Scientist: The target is a bacterial peroxiredoxin, with this sequence: MRKKKIIDGNKVSLQGIIVPADWDHKGNVVAYTLSTFDEKEYRIDPESENPSVVKFIGEKVFINGILIKKEHKSYLFVDTIWSF

The starting nanobody, numbered sequentially along its chain, is: QVQLVESGGGSVQAGGSLRLSCAASGSTISSYPMGWFRQAPGKEREGVAALLSSGGATYYANSVKGRFTVSLDNAKNTVYLQMNSLKPEDTALYYCAAAAAWYGSFRNDDDWDYWGQGTQVTVSA

The predicted pose of the binder on its target:
Amino acid sequence: MRKKKIIDGNKVSLQGIIVPADWDHKGNVVAYTLSTFDEKEYRIDPESENPSVVKFIGEKVFINGILIKKEHKSYLFVDTIWSF
Amino acid sequence: QVQLVESGGGSVQAGGSLRLSCAASGSTISSYPMGWFRQAPGKEREGVAALLSSGGATYYANSVKGRFTVSLDNAKNTVYLQMNSLKPEDTALYYCAAAAAWYGSFRNDDDWDYWGQGTQVTVSA
């Protein structure tokens, strides 16, 4: 069992679908968004390292995480992710 | 390494309540994602409720939201499922499970590393 880092921010529980958000010049996905069922979008913090959202692309997921602000932008730092 | 034993099942009339217990040994269960699953005769096993983070975040299947509550008693190393307003369609064998990772799928039994033997819940009309 891996210990979790404590991140200061607003804790959230969200449901939605993980979708690609940005691509590099070769067409590789370099950023992801949680598109919630109530039609909101949350950019995934690129520093979310446990767990990665990549294997959940296109799946319905339940996410617990923390909304954090970096350089005047809001990001979702993923704590847990479970498809259902 | 973790052993899970469910209890608290039984027969109840529709509208009644039951509390299931999942006692754990071999490790402290607050360190694991913990889930409740159920399987009715002739149906696939389904996820019902879970504690999915060290901060106590919960998940509930739509069919049980507002009626079922999952909770943890750290002192007893035990997870509970409080089931209120029970319906005949809640009749099933209920399982407790624990996962070794912070991610997975409720539809993939292999993502859940430890399972109890189950406890029967029967709800009569």
């Amino acid at each position: 069992m891996r210990k979790k880092k404590i991140i200061d921010g607003n804790k959230v529980s969200l449901q939605g679908i993980i979708v690609p958000a940005d691509w590099d010049h070769k067409g590789n996905v370099v950023a992801y968004t949680l598109s919630t069922f109530d039609e909101k979008e949350y950019r995934i913090d690129p520093e979310s390292e446990n767990p990665s959202v990549v294997k959940f692309i296109g799946e319905k997921v339940f996410i617990n995480g923390i909304l954090i602000k970096k350089e005047h932008k809001s990001y979702l730092f993923v704590d847990t992710i479970w498809s259902f | 390494q973790v052993q899970l034993v469910e209890s608290g099942g039984g027969s109840v009339q529709a509208g009644g309540s039951l509390r299931l217990s999942c006692a754990a040994s071999g490790s402290t269960i607050s360190s694991y994602p913990m889930g409740w699953f159920r399987q009715a005769p002739g149906k696939e096993r389904e996820g019902v409720a879970a504690l999915l983070s060290s901060g106590g975040a919960t998940y509930y299947a739509n069919s049980v939201k507002g009626r079922f509550t999952v909770s943890l008693d750290n002192a007893k190393n035990t997870v509970y499922l409080q089931m209120n307003s029970l319906k005949p369609e809640d009749t099933a064998l209920y399982y407790c499970a624990a996962a070794a990772a912070w991610y997975g799928s409720f539809r993939n039994d292999d993502d859940w590393d430890y399972w109890g033997q189950g406890t029967q819940v029967t709800v009569s009309a």

Colleague: All structures and binding changes here are computed predictions, not laboratory measurements.

Scientist: The first step is Y59R, in CDR2. What does that tyrosine touch, and what happens?

Colleague: It rests against the target's Phe62 and Phe84. The mutant is predicted to bind far worse, and no reliable complex emerges. A charged arginine is probably a poor substitute for a ring beside these aromatic side chains.

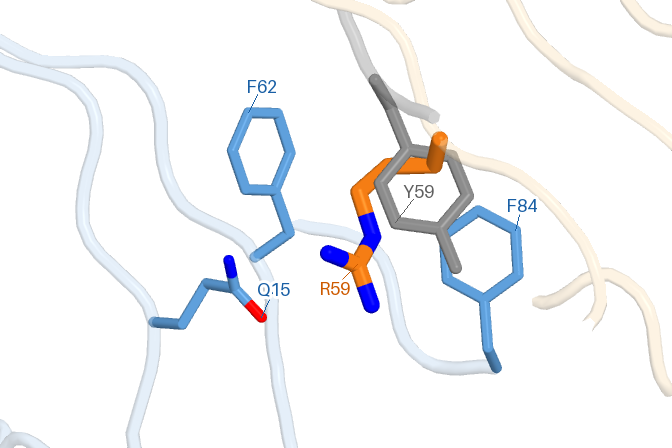
Y59R near the target's Gln15, Phe62 and Phe84, with the old side chain gray, the new one orange and target residues blue. Here and below, any dashes link polar atoms that lie close in one sampled model; the text follows the consensus of the predictions, so the two can differ.

Scientist: What about S31N, in CDR1?

Colleague: Ser31 only grazes the target's Met1. Predicted binding is essentially unchanged. Asparagine makes fuller contact with Met1, but that seems to count for little, so the starting sequence remains the working design.

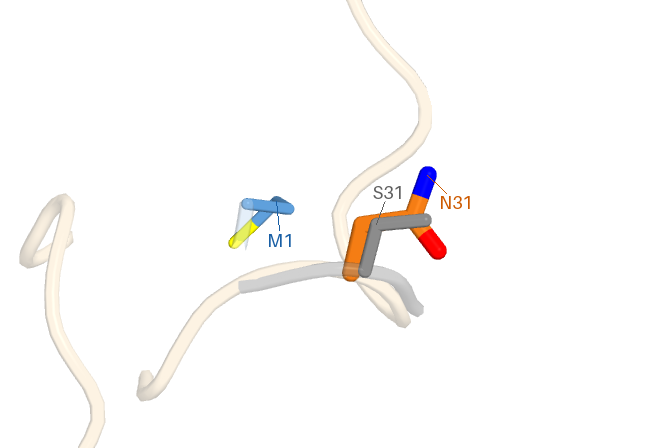
S31N beside the target's Met1.

Scientist: And A99W, in CDR3?

Colleague: Ala99 lies against the target's Trp82. The modelled interface deteriorates sharply, leaving no trustworthy pose. The likely explanation is space: a methyl group fits beside Trp82, while another bulky ring system may crowd it out.

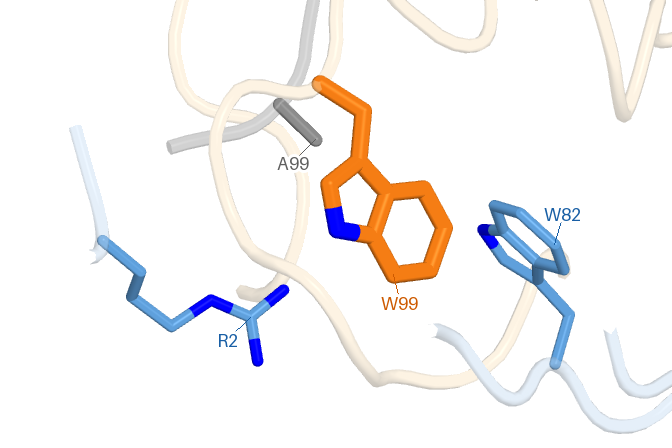
A99W with the target's Arg2 and Trp82.

Scientist: Staying in CDR3, how does W102K fare?

Colleague: Trp102 contacts the target's Met1, Lys4 and Thr80, with a backbone hydrogen bond to Trp82. The mutant comes out ahead in the prediction and becomes the working design. Lysine forms a salt bridge with the target's Asp79, lies along Thr80 and makes a backbone-to-backbone hydrogen bond with Ile81. The binder's Asp111 also reaches Trp82. Complementary charge and backbone pairing appear to be worth more here than bulk.

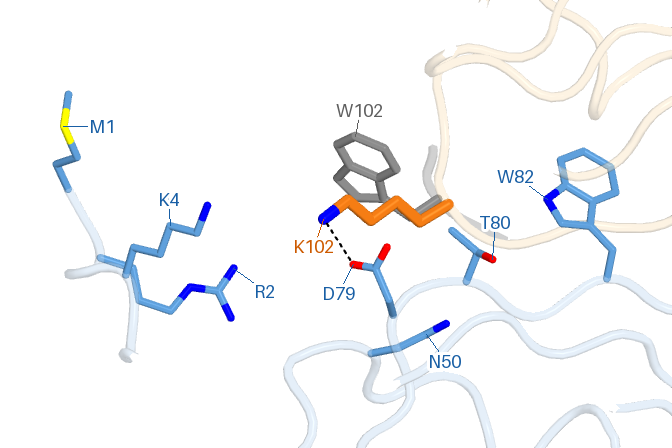
W102K among the target's Met1, Lys4, Asp79, Thr80 and Trp82.

Scientist: Then K102G, at the residue now touching the target's Asp79, Thr80 and Ile81?

Colleague: Predicted binding is reduced. Glycine keeps the backbone bond to Ile81 but loses the salt bridge and the packing. That suggests the lysine side chain itself contributes, beyond any benefit from removing tryptophan.

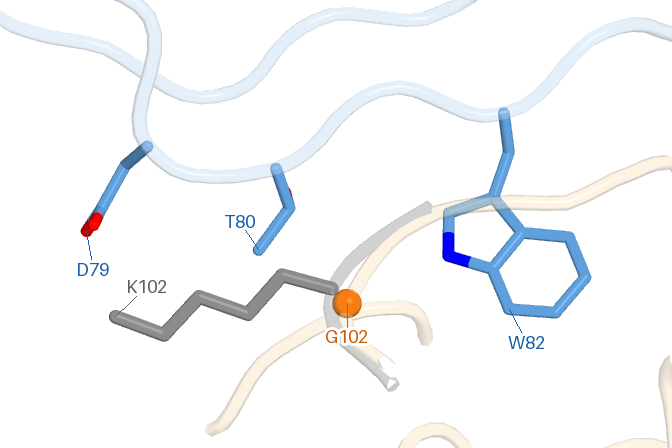
K102G with the target's Asp79, Thr80 and Trp82.

Scientist: What does Y103L do next door?

Colleague: In the working design, Tyr103 leans on the target's Phe56 and Ile81. The modelled interface holds about level, and the mutation isn't kept. Leucine retains Phe56 and exchanges Ile81 for Pro51, which the binder's Lys102 now touches too. An aromatic ring seems dispensable here.

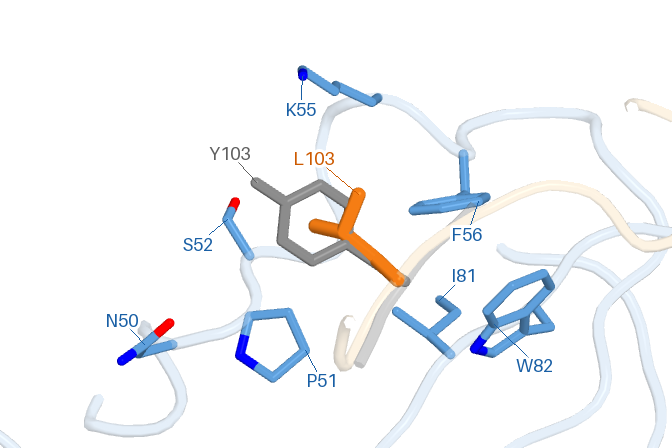
Y103L near the target's Pro51, Lys55, Phe56 and Ile81.

Scientist: Suppose we take A101R/Y103E together.

Colleague: Ala101 scarcely reaches the target's Trp82, and Tyr103 still sits against Phe56 and Ile81. The pair is predicted to bind better, and both mutations enter the working design. Arg101 lies against Trp82, while Glu103 contacts Pro51, Lys55 and Phe56 and forms a salt bridge with Lys55. In CDR2, Ala50 picks up the target's Phe62, and Leu52 adds Ile63 and Asn64. Arginine suits an aromatic face and glutamate suits a neighboring lysine, but the credit can't be divided between them.

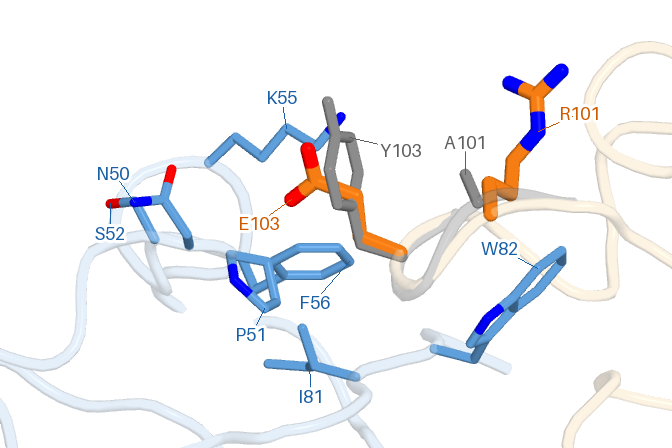
A101R/Y103E with the target's Pro51, Lys55, Phe56 and Trp82.

Scientist: How about K102H/G104V?

Colleague: Lys102 touches the target's Pro51, pairs with Asp79 and bonds to the Ile81 backbone. Gly104 makes backbone hydrogen bonds with Ile81 and Ser83. This variant comes out far behind in the prediction, with no dependable binding pose. Histidine is shorter than lysine and mostly neutral, and valine could obstruct the close backbone pairing. Either or both might be responsible.

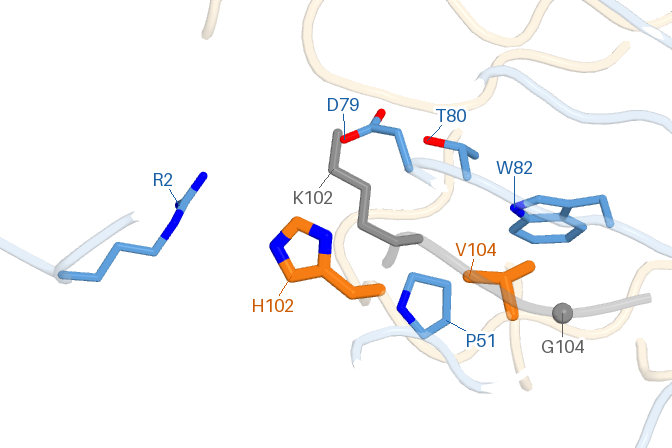
K102H/G104V laid onto the earlier design's pose, near the target's Pro51, Asp79, Thr80 and Trp82.

Scientist: And K102L alone, replacing that same partner of the target's Asp79?

Colleague: It is predicted to bind worse. Leucine contacts Pro51 and Thr80 and preserves the Ile81 backbone bond, but cannot form the salt bridge. The recently gained contacts of the binder's Ala50 and Leu52 also disappear. Together with the glycine result, this points to charge as an important part of what lysine supplies.

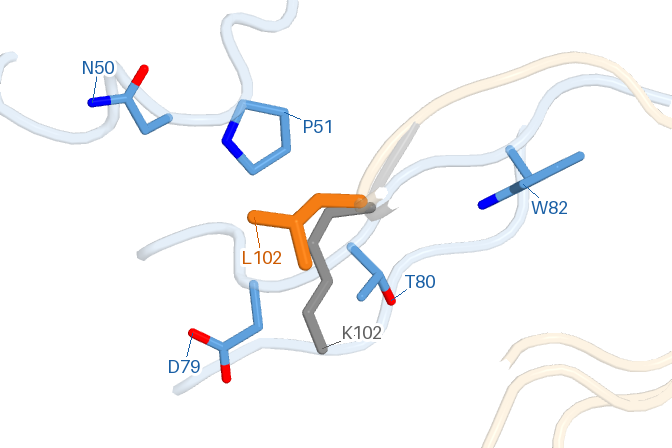
K102L beside the target's Pro51, Asp79 and Thr80.

Scientist: What happens with Y59K/K102R?

Colleague: Tyr59 spans the target's Phe62 and Phe84, and Lys102 has its contacts with Pro51, Asp79 and Ile81. Predicted binding is greatly reduced. Arg102 keeps the salt bridge and the Ile81 bond, touches Thr80 and adds hydrogen bonds to the backbones of Asn50 and Asp79. Lys59 keeps Phe84 but loses Phe62, and the binder's Ala50 and Leu52 lose contacts too. Given Y59R, position 59 is the likelier cause, though arginine at 102 isn't tested alone.

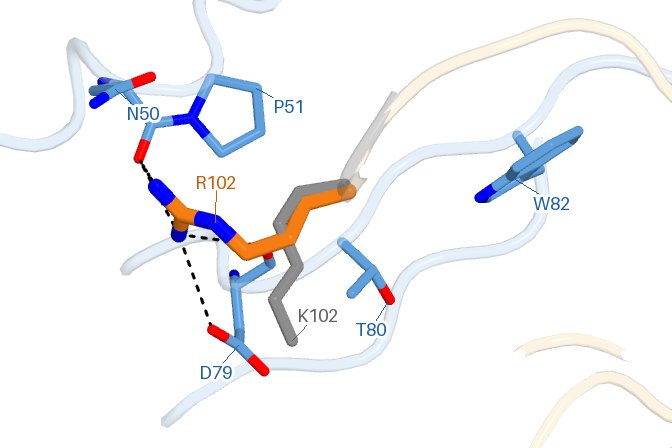
K102R with the target's Asn50, Pro51, Asp79 and Thr80.

Scientist: Next is S53H/D111I, in CDR2 and CDR3 respectively.

Colleague: Ser53 hydrogen-bonds to the target's Asn64, and Asp111 rests on Trp82. The modelled interface deteriorates badly. His53 bonds to both Ser13 and Asn64, Ile111 still touches Trp82, and the binder's Phe106 gains Phe62. However, the binder's Ala50 loses Phe62, and Leu52 loses Ile63 and Thr80. CDR2 may be displaced, but the contacts don't clearly explain so large a drop or identify which mutation causes it.

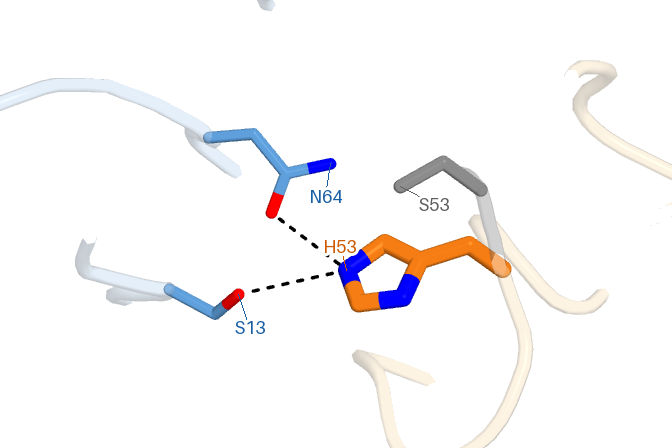
S53H near the target's Ser13 and Asn64.

Scientist: What about T58S, in CDR2?

Colleague: Thr58 makes a backbone hydrogen bond to the target's Gln15. The mutant comes out behind in the prediction. Serine loses that bond and only brushes Phe62. The binder's Phe106 gains Trp82, but its Ala50, Leu52 and Ala57 give up contacts with Phe62, Ile63 and Ser13, respectively. Threonine's branched side chain favors an extended backbone, so it may hold this stretch in shape.

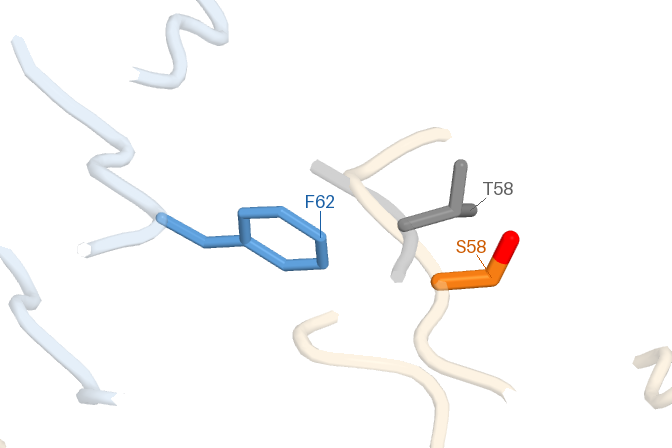
T58S beside the target's Phe62.

Scientist: And L52V, in the same loop?

Colleague: Leu52 reaches widely, to the target's Phe62, Ile63, Asn64, Thr80 and Trp82. Predicted binding is improved, and valine joins the working design. It touches only Phe62, and the binder's Ala50, Ser53 and Ala57 each lose an interaction. Meanwhile the binder's Tyr32 meets Thr80, and Phe106 settles against Trp82 and Ser83. A smaller hydrophobic residue may let the neighboring loops seat better, so a residue's breadth of contact is an unreliable guide to its value.

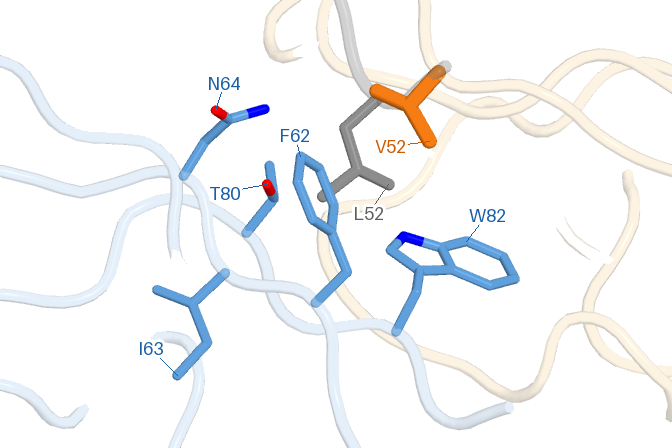
L52V among the target's Phe62, Ile63, Asn64, Thr80 and Trp82.

Scientist: How does P33H/E103P turn out?

Colleague: Pro33, in CDR1, sits against the target's Trp82. Glu103 now lies along Pro51, Lys55 and Phe56, without its earlier salt bridge. The pair is predicted to bind much worse, and no convincing complex is found. Histidine may crowd Trp82, while proline could distort CDR3 between the residues that pair with the target's backbone. Their effects can't be separated.

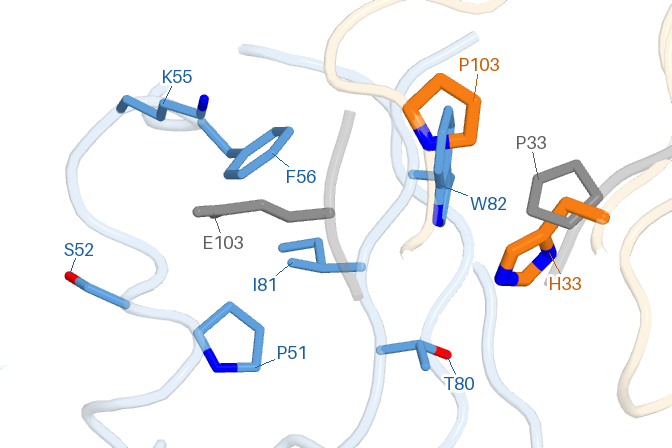
P33H/E103P laid onto the earlier design's pose, with the target's Pro51, Lys55, Phe56 and Trp82.

Scientist: What does S54W bring to CDR2?

Colleague: Ser54 has a backbone hydrogen bond to the target's Asn64. The modelled interface deteriorates. Tryptophan contacts Lys11, Asn64 and Asp79, but the hydrogen bond goes, and the binder's Tyr32 and Lys102 both lose Thr80. The large ring probably nudges the binder away, gaining mostly polar neighbors in return.

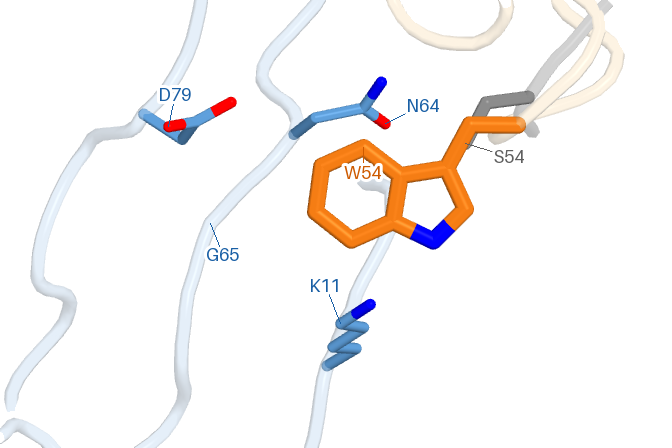
S54W near the target's Lys11, Asn64 and Asp79.

Scientist: Now consider Y32F/F106V.

Colleague: Tyr32, in CDR1, contacts the target's Thr80. Phe106, in CDR3, nestles among Phe62, Trp82, Ser83 and Phe84 and bonds to the Ser83 backbone. The variant comes out behind in the prediction. Phe32 hardly reaches Thr80. Val106 keeps Trp82, Phe84 and the backbone bond but no longer packs against Phe62 or Ser83, although the binder's Ser105 gains a hydrogen bond to Ser83. Both mutations thin the packing, so either could contribute.

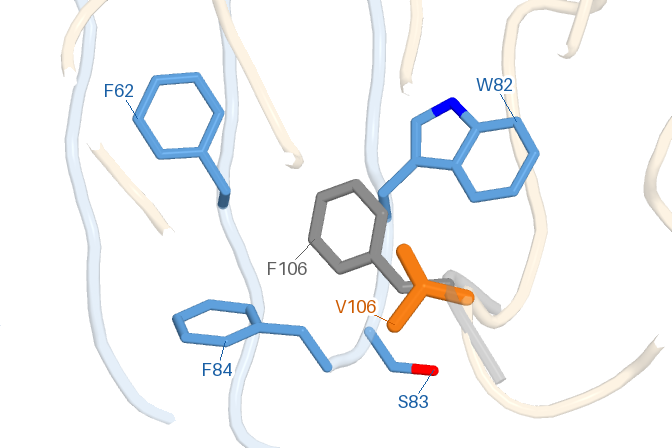
F106V with the target's Phe62, Trp82, Ser83 and Phe84.

Scientist: And S31N/F106Y?

Colleague: Ser31 now skims the target's Asn64, Asp79 and Thr80, while Phe106 occupies the same aromatic cluster. Predicted binding is reduced. Asn31 contacts Asn64, and Tyr106 keeps the aromatic neighbors and backbone bond but loses its packing on Ser83. The binder's Thr58 gains Phe62 and Lys102 bonds to the Asn50 backbone, yet Ala57 loses Phe62 and Arg107 lets go of Phe84. Since S31N was neutral earlier, the added hydroxyl at 106 is the stronger suspect, though that comparison involves a different background.

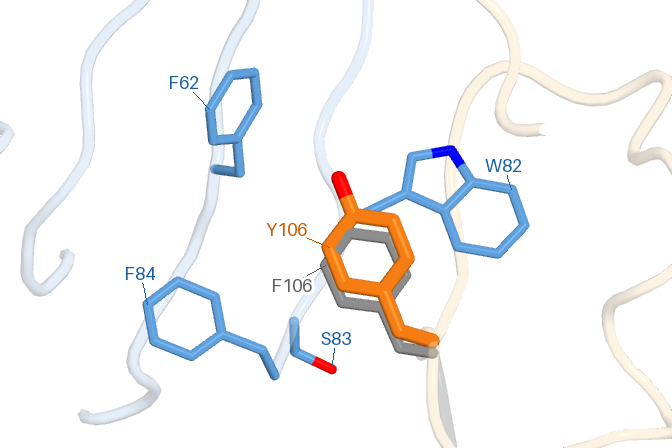
F106Y among the target's Phe62, Trp82, Ser83 and Phe84.

Scientist: What about T58K?

Colleague: In this working design, Thr58 makes only glancing contact with the target's Phe84. The mutant is predicted to bind far worse. Lysine just brushes Gln15, the binder's Ser54 gains a hydrogen bond to Asn64, and Phe106 loses its packing on Ser83. These small shifts don't explain the size of the loss. As with serine, losing threonine's branching may unsettle the local backbone.

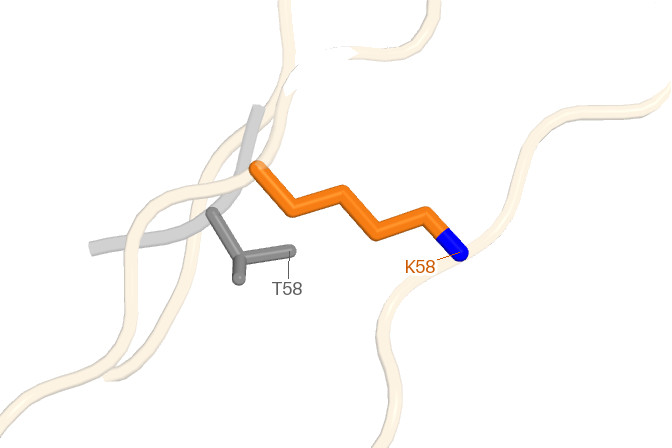
T58K, with no target residue close enough to be drawn.

Scientist: Which design is best overall?

Colleague: The one carrying L52V/A101R/W102K/Y103E. It comes out far ahead of the start in the prediction, with a confidently modelled interface. Its sequence is: QVQLVESGGGSVQAGGSLRLSCAASGSTISSYPMGWFRQAPGKEREGVAALVSSGGATYYANSVKGRFTVSLDNAKNTVYLQMNSLKPEDTALYYCAAAARKEGSFRNDDDWDYWGQGTQVTVSA

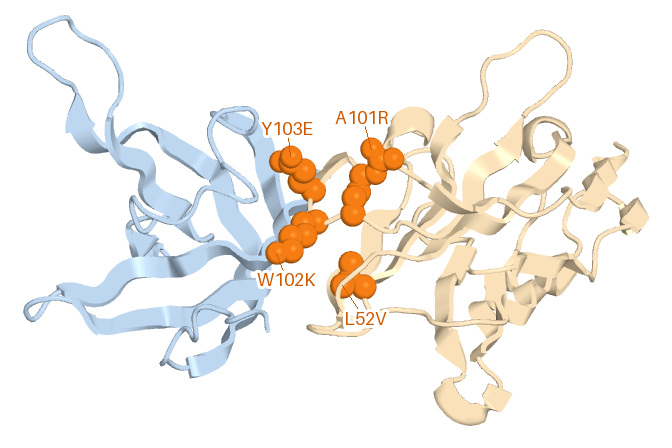
The final complex, with the target pale blue, the binder pale orange and side chains that differ from the start as orange spheres.

Scientist: So what does this target want from a binder?

Colleague: The predictions favor a CDR3 that pairs with the target's exposed strand, using the backbones of Lys102, Gly104 and Phe106 to bond with Ile81 and Ser83. Around that, they favor close packing on the target's Phe62, Trp82 and Phe84. The binder supplies phenylalanine at 106, tyrosine at 59 and a compact valine at 52, with small Pro33 and Ala99 against Trp82.

They also favor lysine at binder position 102, opposite the target's Asp79. Arg101 on Trp82 and Glu103 beside Lys55 are supported as a pair, although the salt bridge with Lys55 is absent from the final model.

On the binder, the predictions argue against tryptophan at 54 or 99, positive charge at 59, uncharged residues at 102, and replacing Thr58 despite its slight contact. Changes at 33, 104 and 106 also look risky, though that evidence comes only from paired mutations.